# Mutating an antibody against a Sphingomonas heme oxygenase

The surface this antibody covers is mostly helical: a pocket lined with aromatic and aliphatic side chains, bordered by arginines, acidic residues and a loop. It belongs to a putative heme oxygenase from Sphingomonas. All structures and binding effects here are model predictions, not experimental findings.

Target sequence: MLLNDPPRSIVAALRSATGGDHDRVDTAYGGFDLAAPDSYRTFLHAHARALPAAEDALVAVPGLPRFRPRTPLLAADLAALGETMPPPLPFTLPAGDAAAWGALYVVEGSRLGGIMLARSVPDGQPTAYLGARHLSGEWRELLGALDNAATLAGSDVWIDEAITGARATFDLYRRAAAAR

Starting antibody Fv: VH: QVQLVESGGGVVRPGRSLRLSCAASGFTLSNHGMNWVRQAPGKGLEWVAYISHKGNRKYYRDSVKGRFTISRDDSKNTLYLQMNSLRTEDTAVYYCARDPSAEGPDDDNFDAMEVWGLGTTVTVSS VL: DIVMTQSPLSLSVTPGEPASISCRSSQSHGKMFFPALIDWYLQKPGHSPQLLIYLVSNRFSGVPDRFSGSGSGTEYTLKISRVEAEDVGVYYCMQENYDSDTFGQGTKLEIK

Modelled complex:
Amino acid sequence: MLLNDPPRSIVAALRSATGGDHDRVDTAYGGFDLAAPDSYRTFLHAHARALPAAEDALVAVPGLPRFRPRTPLLAADLAALGETMPPPLPFTLPAGDAAAWGALYVVEGSRLGGIMLARSVPDGQPTAYLGARHLSGEWRELLGALDNAATLAGSDVWIDEAITGARATFDLYRRAAAAR
Amino acid sequence: QVQLVESGGGVVRPGRSLRLSCAASGFTLSNHGMNWVRQAPGKGLEWVAYISHKGNRKYYRDSVKGRFTISRDDSKNTLYLQMNSLRTEDTAVYYCARDPSAEGPDDDNFDAMEVWGLGTTVTVSS
Amino acid sequence: DIVMTQSPLSLSVTPGEPASISCRSSQSHGKMFFPALIDWYLQKPGHSPQLLIYLVSNRFSGVPDRFSGSGSGTEYTLKISRVEAEDVGVYYCMQENYDSDTFGQGTKLEIK
């Protein structure tokens, strides 16, 4: 009876399968000192090579939960620093409907990181991008929608596609840090 | 004054049911996700259940899933915990606790439990 | 589930001296995407718990500046720079998680 199925969270599966990818991105970005203005500027350029590419891919996907893009906030912060947006890296979602769900999970997860990272940025620097936090409850609602979609699909293939999408998105951010 | 007051605790035999209530005053419950947290005698804190501000998402610790149901009645500014098939290990003081507001220009994404109730005691014994 | 392990479980401190409480997560928490959502609570004797620190290092409203939080990866620390008599109680770390919140076992702070 489906009421007694064990509560396997797609979120737990994503975390378990992508932990190494997340660690590699943290390593790639670990050299930025957000308290140093030149380093902060370079940090924002790295994000600008990744986030717009991921968001552009996601806004075109039917059936995905609506999300609030941060590309304009990132552009505004760079403009306030006297910078322009670099060209984003090429990015195409992997095959399968669930790949976009995995990518959205990673993109929206970076709002959580923004809370912590913004504390390292000195007063007076623009932080509209890092400060673009979830509305209260929004993150839990996204994760609930992800669980519901995985349950409705009822398939390990759907889960594997979501993991593949998440991994591709972490890889995009990792590559964005290496580009100069 | 912001306050949460629990009620409905008592002494019951295993297998019986209890319904806990948490009355909110000084704020609008409908703007907040809500939690139940319990503390067995002489033990630490243990999260039990969560309900979103819209009531459309509910989460439970594994040991109570299928037995406990969290619910809210925002028209009465009240949170509930229906506890069925009670076991001796459910004996505890039960607290309700409020997450930050889901509205307003402060887009805080932390779900730390800012406001706690006074607790109500549930004792399950033969 | 993520397990939060506190150490020490009990701490006896002379007033005015510093105290430090560690909390170890069973999983490494990220920084850029899925940071540690680690909170600290104090339960004074006979009282309900109260929030001290949220998101690793942010003091909640009204919490004295002698309390500070830090950490990354699997290790998180609450520090009290000078312990006062009113700081007696049990300290809990907690990780926030989508499908469950998890408390550490608690650390009892006493005055010598």

Residues are numbered sequentially along each chain, without an antibody numbering scheme. At the start, light-chain Met32, Phe33, Phe34 and Pro35, in the binding loop CDR-L1, sit in the pocket. Heavy-chain Asp111 and light-chain Asp101 form salt bridges with target Arg140. Each variant is made from, and compared with, the best design so far, and only improvements carry forward.

## Heavy-chain Asp108Glu with light-chain Gly30Ile and Asp99Asn

Would this triple variant be a stronger or a weaker candidate for binding?

Result: Weaker, the model predicts.

In the starting design, heavy-chain Asp108 in CDR-H3 pairs with target Arg133. Light-chain Gly30 grazes target His22 and Asp26, and light-chain Asp99 grazes target Ser9 and Arg15. The variant cannot be placed reliably on the target, so its contacts are unknown, and no single mutation can be blamed.

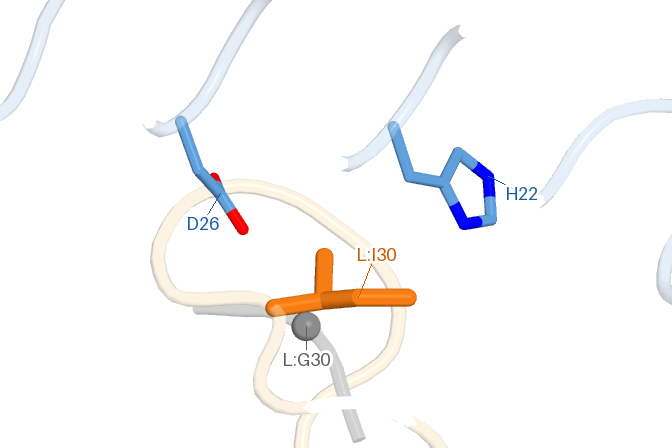
Light-chain Gly30Ile near target His22 and Asp26, with the old residue gray, the new one orange and the target's residues blue. In every panel, a dashed line is a polar contact in that particular model; the text follows the consensus of the predictions, so the two can differ.

## Light-chain Tyr98His

Is Tyr98His a neutral change as far as binding goes?

Result: Yes, it is predicted to be about neutral, so tyrosine stays.

This CDR-L3 tyrosine rests against target Val11 and Leu143 and hydrogen-bonds to Asp147. The smaller histidine keeps only Leu143. Other contacts come and go, and new hydrogen bonds, including one from heavy-chain Tyr59 to target Asp147, may offset the losses.

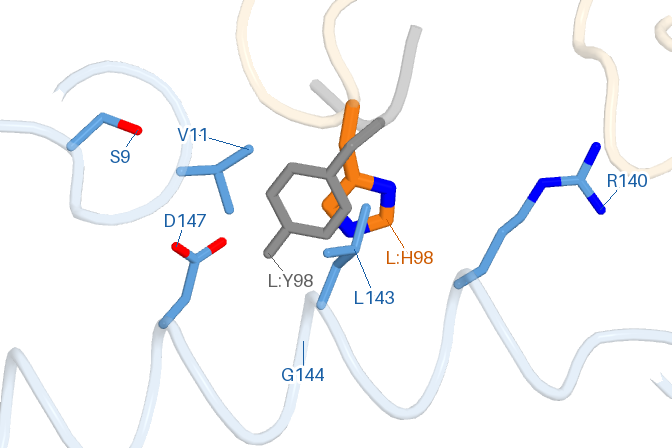
Light-chain Tyr98His among target Val11, Arg140, Leu143 and Asp147.

## Heavy-chain Arg57Gln and Ala102Asn with light-chain Pro35Tyr

In the model, do these mutations tighten or loosen the complex?

Result: Neither; modelled binding is about the same, and they are not kept.

Heavy-chain Gln57 lies against target Gly144 as arginine does, and heavy-chain Asn102 makes fuller contact with target Ser136. Light-chain Tyr35 keeps target Met116 but loses proline's contacts with Leu112 and Gly113. Gains and losses may cancel.

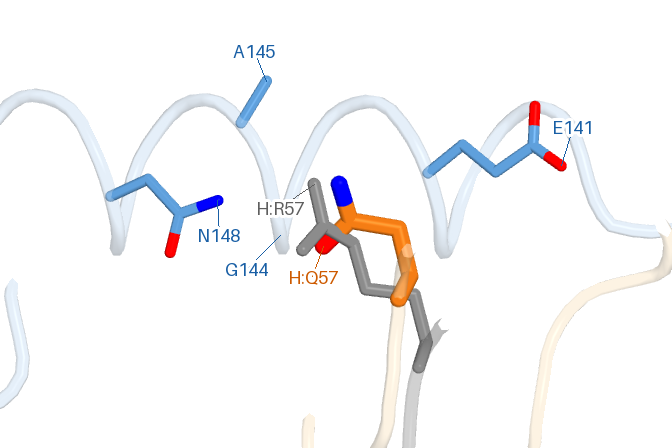
Heavy-chain Arg57Gln beside target Glu141, Gly144, Ala145 and Asn148.

## Light-chain Gln27Asp

What is the expected effect of Gln27Asp?

Result: It is expected to enhance binding, and it is carried forward.

Glutamine at this CDR-L1 position only brushes target Arg15. Aspartate brings a negative charge and forms a salt bridge with it, the likely source of the gain. Light-chain Met32 and Phe34 also gain contacts with target Leu117 and Val106, respectively.

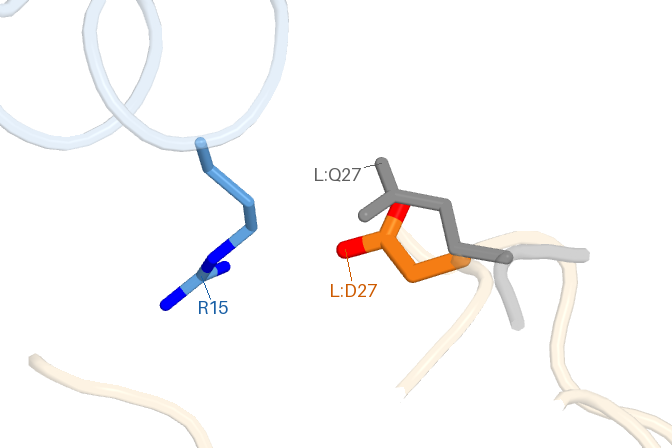
Light-chain Gln27Asp beside target Arg15.

## Heavy-chain Phe110Gln

Is the Phe110Gln variant likely to gain or lose affinity?

Result: It is predicted to gain affinity and becomes the best design so far.

The CDR-H3 phenylalanine leans on target Leu112, whereas glutamine just skims target His134 and Ser136. That exchange does not itself explain the gain. The benefit may be indirect: heavy-chain Asn109 moves its contacts along the target loop, and heavy-chain Asn56 gains a hydrogen bond to target Glu141.

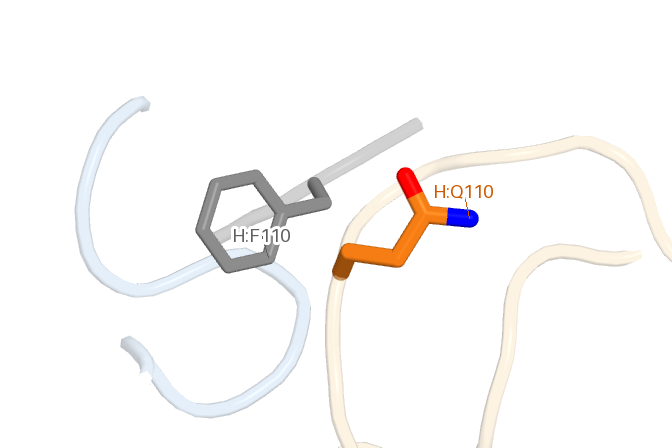
Heavy-chain Phe110Gln, with the old binder laid onto the new pose.

## Light-chain Leu37Tyr

Would Leu37Tyr make a stronger or a weaker binder?

Result: Much weaker, according to the prediction.

Both side chains at this CDR-L1 position touch target Leu112. With tyrosine, however, heavy-chain Asn56, Arg57 and Asp111 lose contacts with target Glu141, Gly144 and Ser136, respectively. The bulkier ring may disturb how the heavy chain sits.

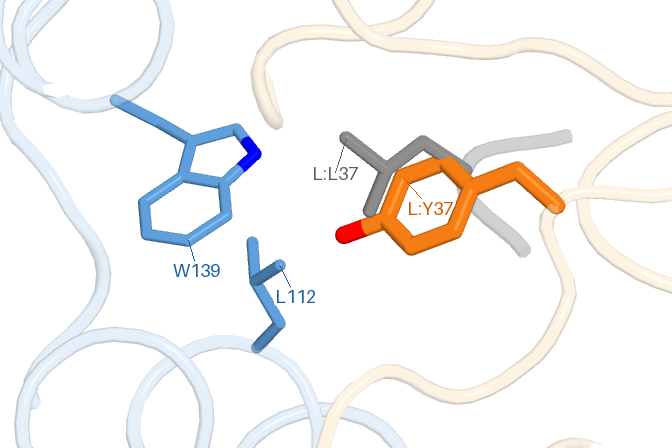
Light-chain Leu37Tyr near target Leu112 and Trp139.

## Heavy-chain Tyr50Arg

Is Tyr50Arg neutral for binding?

Result: No, it is predicted to be highly detrimental.

The CDR-H2 tyrosine lies against target Arg140. Arginine puts a second positive charge there, and the two probably repel. The pose shifts, and heavy-chain Asn56 and Arg57 lose their hold on target Glu141.

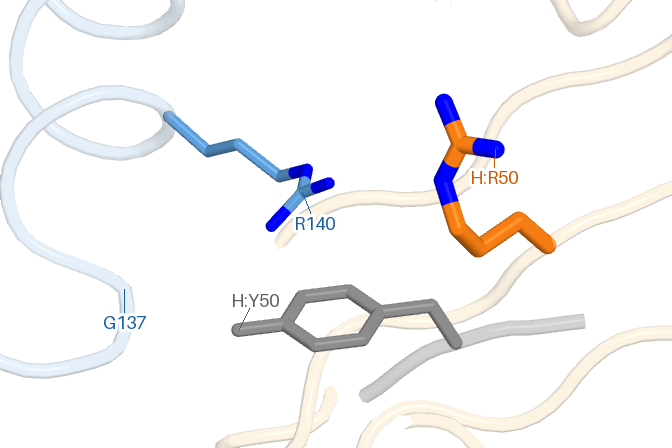
Heavy-chain Tyr50Arg near target Gly137 and Arg140.

## Heavy-chain Tyr59Asp

Does Tyr59Asp tighten or loosen the modelled complex?

Result: It loosens the modelled complex.

This CDR-H2 tyrosine makes only glancing contact with target Arg140 and Gly144, while aspartate forms a salt bridge with Arg140. But heavy-chain Arg57 switches its salt bridge from target Glu141 to Asp147, and heavy-chain Asn56 loses Glu141 too. The rearrangement may cost more than the new charge pairs return.

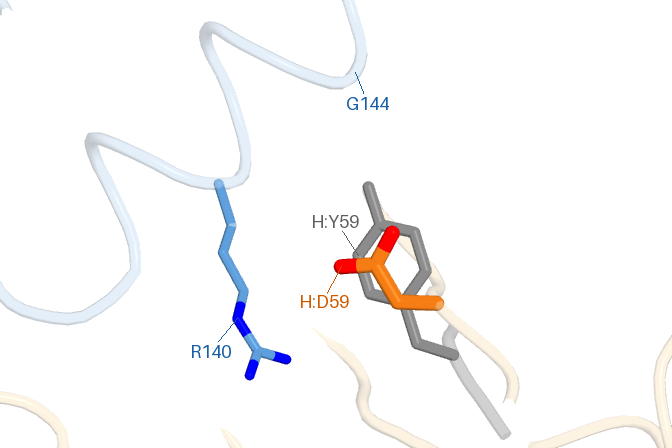
Heavy-chain Tyr59Asp beside target Arg140 and Gly144.

## Light-chain Leu55Val

In short, what should Leu55Val do to binding?

Result: It is expected to diminish binding.

From CDR-L2, leucine covers target Ile115 and Met116. Valine, one carbon shorter, scarcely reaches Met116, and light-chain Leu37 also loses target Leu112. This hydrophobic patch seems to need a longer side chain.

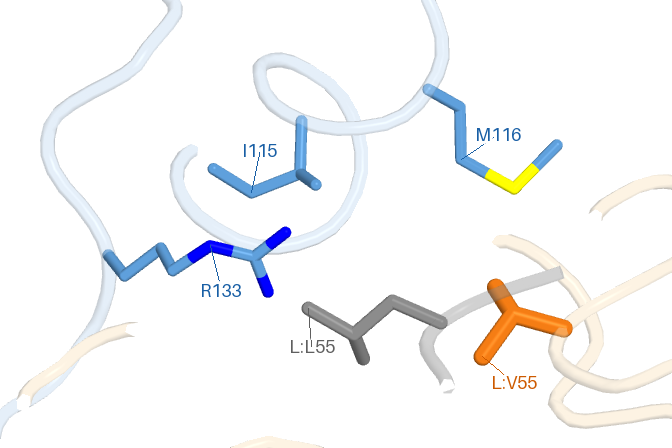
Light-chain Leu55Val with target Ile115, Met116 and Arg133.

## Heavy-chain Asp111Val

Is affinity likely to rise or fall with Asp111Val?

Result: Predicted affinity falls sharply.

The CDR-H3 aspartate forms a salt bridge with target Arg140 and hydrogen bonds with target Ser136 and the Gly137 backbone. Valine's nonpolar side chain can do none of this and finds no lasting contact, which probably accounts for the drop.

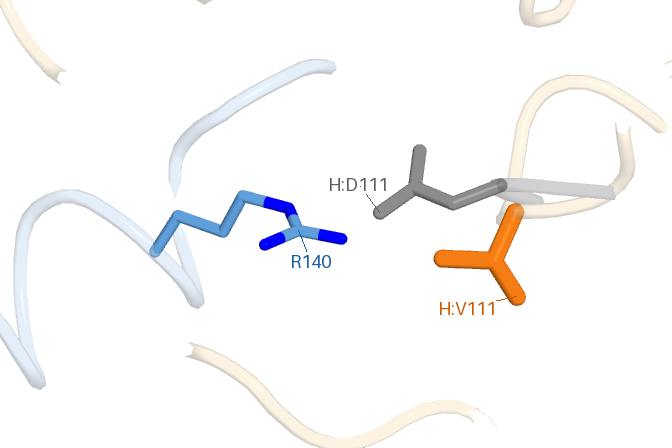
Heavy-chain Asp111Val near target Arg140, with the old binder laid onto the new pose.

## Heavy-chain Asp99Glu

Would the Asp99Glu variant be a stronger or a weaker candidate?

Result: Stronger in the model, and the mutation is kept.

Aspartate at this CDR-H3 position only grazes target Ser136. Glutamate carries the same charge one carbon farther out and forms a salt bridge with target Arg140. With no other contact changing, reach is the likely explanation.

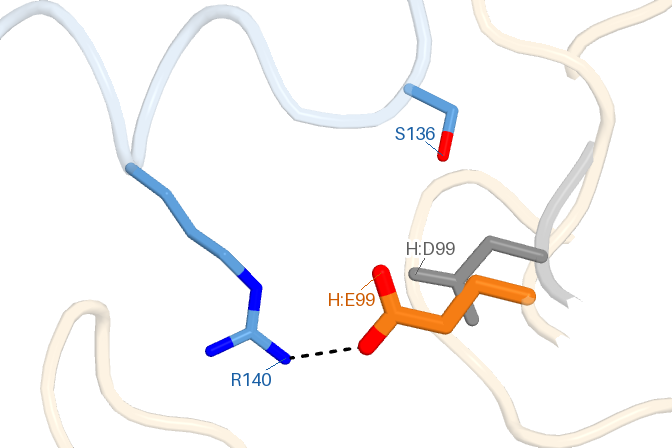
Heavy-chain Asp99Glu with target Ser136 and Arg140.

## Light-chain Tyr98His, revisited

Is Tyr98His a neutral change in the best design so far?

Result: No, this time it is predicted to be detrimental.

Like tyrosine here, histidine touches target Val11, Arg140 and Leu143 and hydrogen-bonds to Asp147. It loses tyrosine's packing against Asp147 and a backbone hydrogen bond with Arg140. Unlike before, no new contacts appear elsewhere, which may be why the same mutation fares differently.

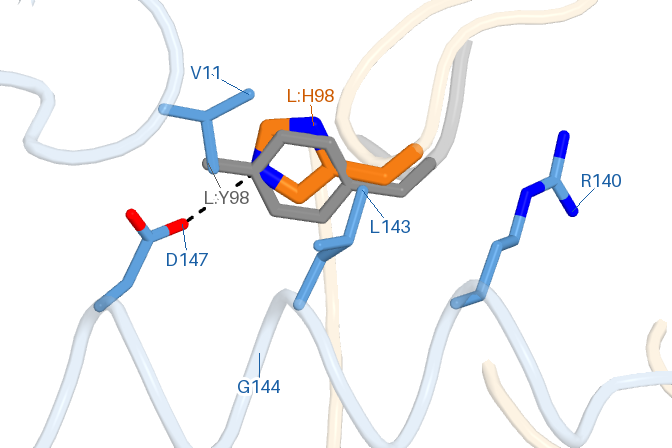
Light-chain Tyr98His with target Val11, Arg140, Leu143 and Asp147.

## Heavy-chain Ser101Asp and Pro105Glu with light-chain Asn97Asp

In the model, do these acidic mutations tighten or loosen the complex?

Result: They tighten the modelled complex, and all three carry forward.

In CDR-H3, heavy-chain position 101 skims target Ser136 before and after, while Glu105 gains a backbone hydrogen bond with target Arg133 where proline has no stable contact. In CDR-L3, light-chain Asp97 trades a backbone hydrogen bond with target Arg140 for a salt bridge with target Arg15, which light-chain Asp27 gives up. Negative charge plausibly suits these arginines, but the credit cannot be divided.

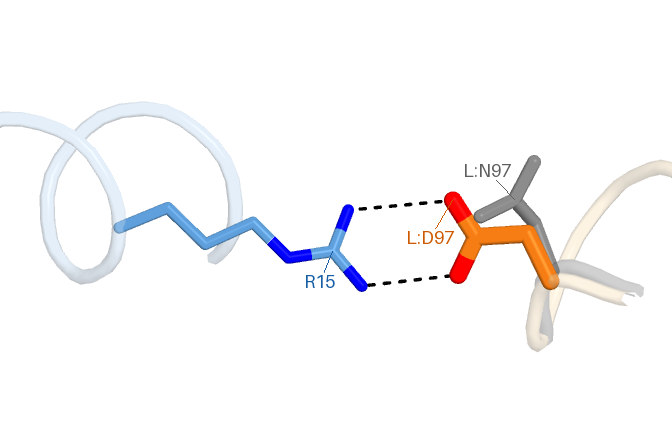
Light-chain Asn97Asp beside target Arg15.

## Heavy-chain Tyr59Asn

What effect is Tyr59Asn expected to have?

Result: It is expected to diminish binding greatly.

Asparagine loses tyrosine's faint contacts with target Arg140 and Gly144. As with aspartate here, the bonds from heavy-chain Asn56 and Arg57 to target Glu141 disappear. Both variants suggest that the ring holds its neighbours in place, though it hardly meets the target itself.

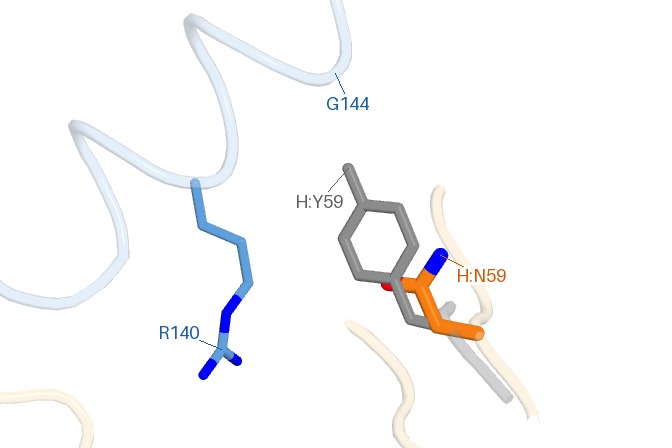
Heavy-chain Tyr59Asn near target Arg140 and Gly144.

## Light-chain Met32Phe

Is the Met32Phe variant likely to gain or lose affinity?

Result: It is predicted to lose affinity.

Methionine nestles among target Tyr29, His47, Leu117 and Tyr173, with a backbone hydrogen bond to Asp26. Phenylalanine keeps His47 and Leu117 and adds target Ser110, but loses the rest. A flexible chain appears to fit this space better than a rigid ring.

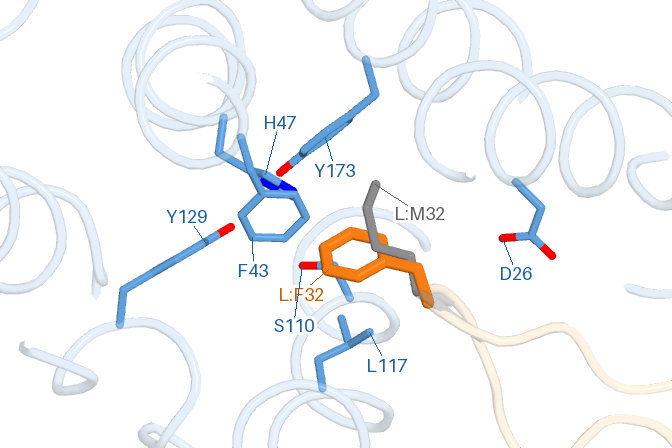
Light-chain Met32Phe among target Asp26, His47, Ser110, Leu117 and Tyr173.

## Light-chain Leu55Phe

Would Leu55Phe make a stronger or a weaker candidate?

Result: Neither; it seems equivalent in the model, and leucine stays.

Leucine now touches only target Met116. Phenylalanine adds target Ile115 and a backbone hydrogen bond with Arg119, and the contacts do not explain why this brings no gain. The position seems to tolerate a larger hydrophobic residue better than a smaller one.

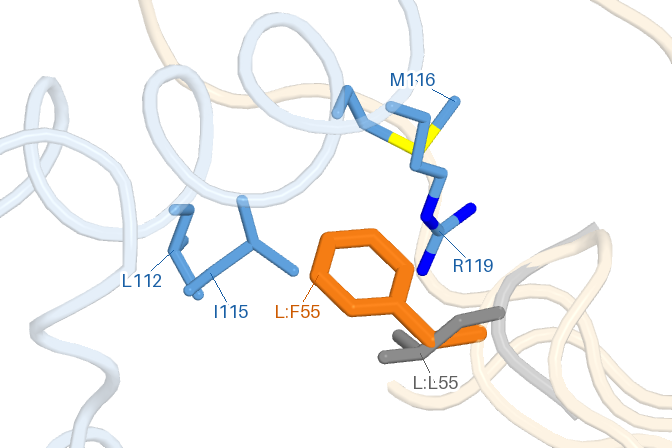
Light-chain Leu55Phe with target Leu112, Ile115, Met116 and Arg119.

## Light-chain Phe33Tyr, Asp97Ile and Tyr98Gly

Is this combination neutral for binding?

Result: No, it is predicted to be strongly detrimental.

Light-chain Phe33 fits closely among target His22, Val25, Val106, Ser110, Phe170 and Tyr173, whereas tyrosine, with its added hydroxyl, makes only loose contacts in the pocket. Light-chain Ile97 loses the salt bridge with target Arg15, and Gly98 retains only a backbone hydrogen bond with target Arg140. Any of the three could contribute.

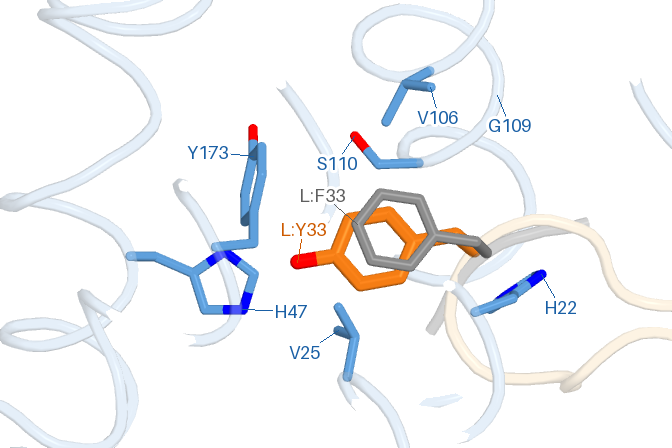
Light-chain Phe33Tyr among target His22, Val25, Val106, Ser110 and Tyr173.

## The final design

The best design overall combines heavy-chain Asp99Glu, Ser101Asp, Pro105Glu and Phe110Gln with light-chain Gln27Asp and Asn97Asp. It is predicted to bind far better than the start, with a confidently modelled interface.

Final sequence: VH: QVQLVESGGGVVRPGRSLRLSCAASGFTLSNHGMNWVRQAPGKGLEWVAYISHKGNRKYYRDSVKGRFTISRDDSKNTLYLQMNSLRTEDTAVYYCAREPDAEGEDDDNQDAMEVWGLGTTVTVSS VL: DIVMTQSPLSLSVTPGEPASISCRSSDSHGKMFFPALIDWYLQKPGHSPQLLIYLVSNRFSGVPDRFSGSGSGTEYTLKISRVEAEDVGVYYCMQEDYDSDTFGQGTKLEIK

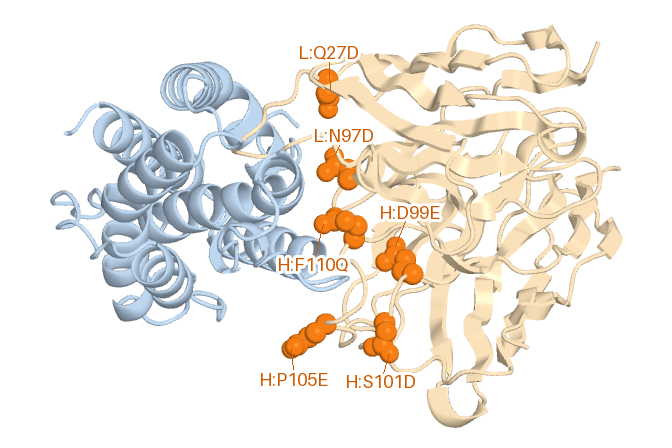
The final complex, with the target pale blue, the binder pale orange and side chains that differ from the start as orange spheres.

## What this target wants from a binder

In the pocket, the predictions favor a hydrophobic loop: flexible light-chain Met32 beside aromatic Phe33 and Phe34, though neither phenylalanine is tested alone. Nearby, they favor leucine or phenylalanine at light-chain 55, against target Met116, and tyrosine at light-chain 98, against target Leu143 and Asp147.

Around the pocket, they favor acidic side chains that reach the target's arginines. Heavy-chain Glu99 and Asp111 and light-chain Asp101 surround target Arg140, while aspartate at light-chain 27 or 97 pairs with target Arg15. They also prefer glutamine to phenylalanine at heavy-chain 110, and tyrosines at heavy-chain 50 and 59.

The predictions argue against positive charge beside target Arg140, a nonpolar replacement for heavy-chain Asp111, aromatic rings at light-chain 32 or 37, and a shorter side chain at light-chain 55. Even a new salt bridge may not pay if it comes at the cost of the bonds from heavy-chain Asn56 and Arg57 to target Glu141.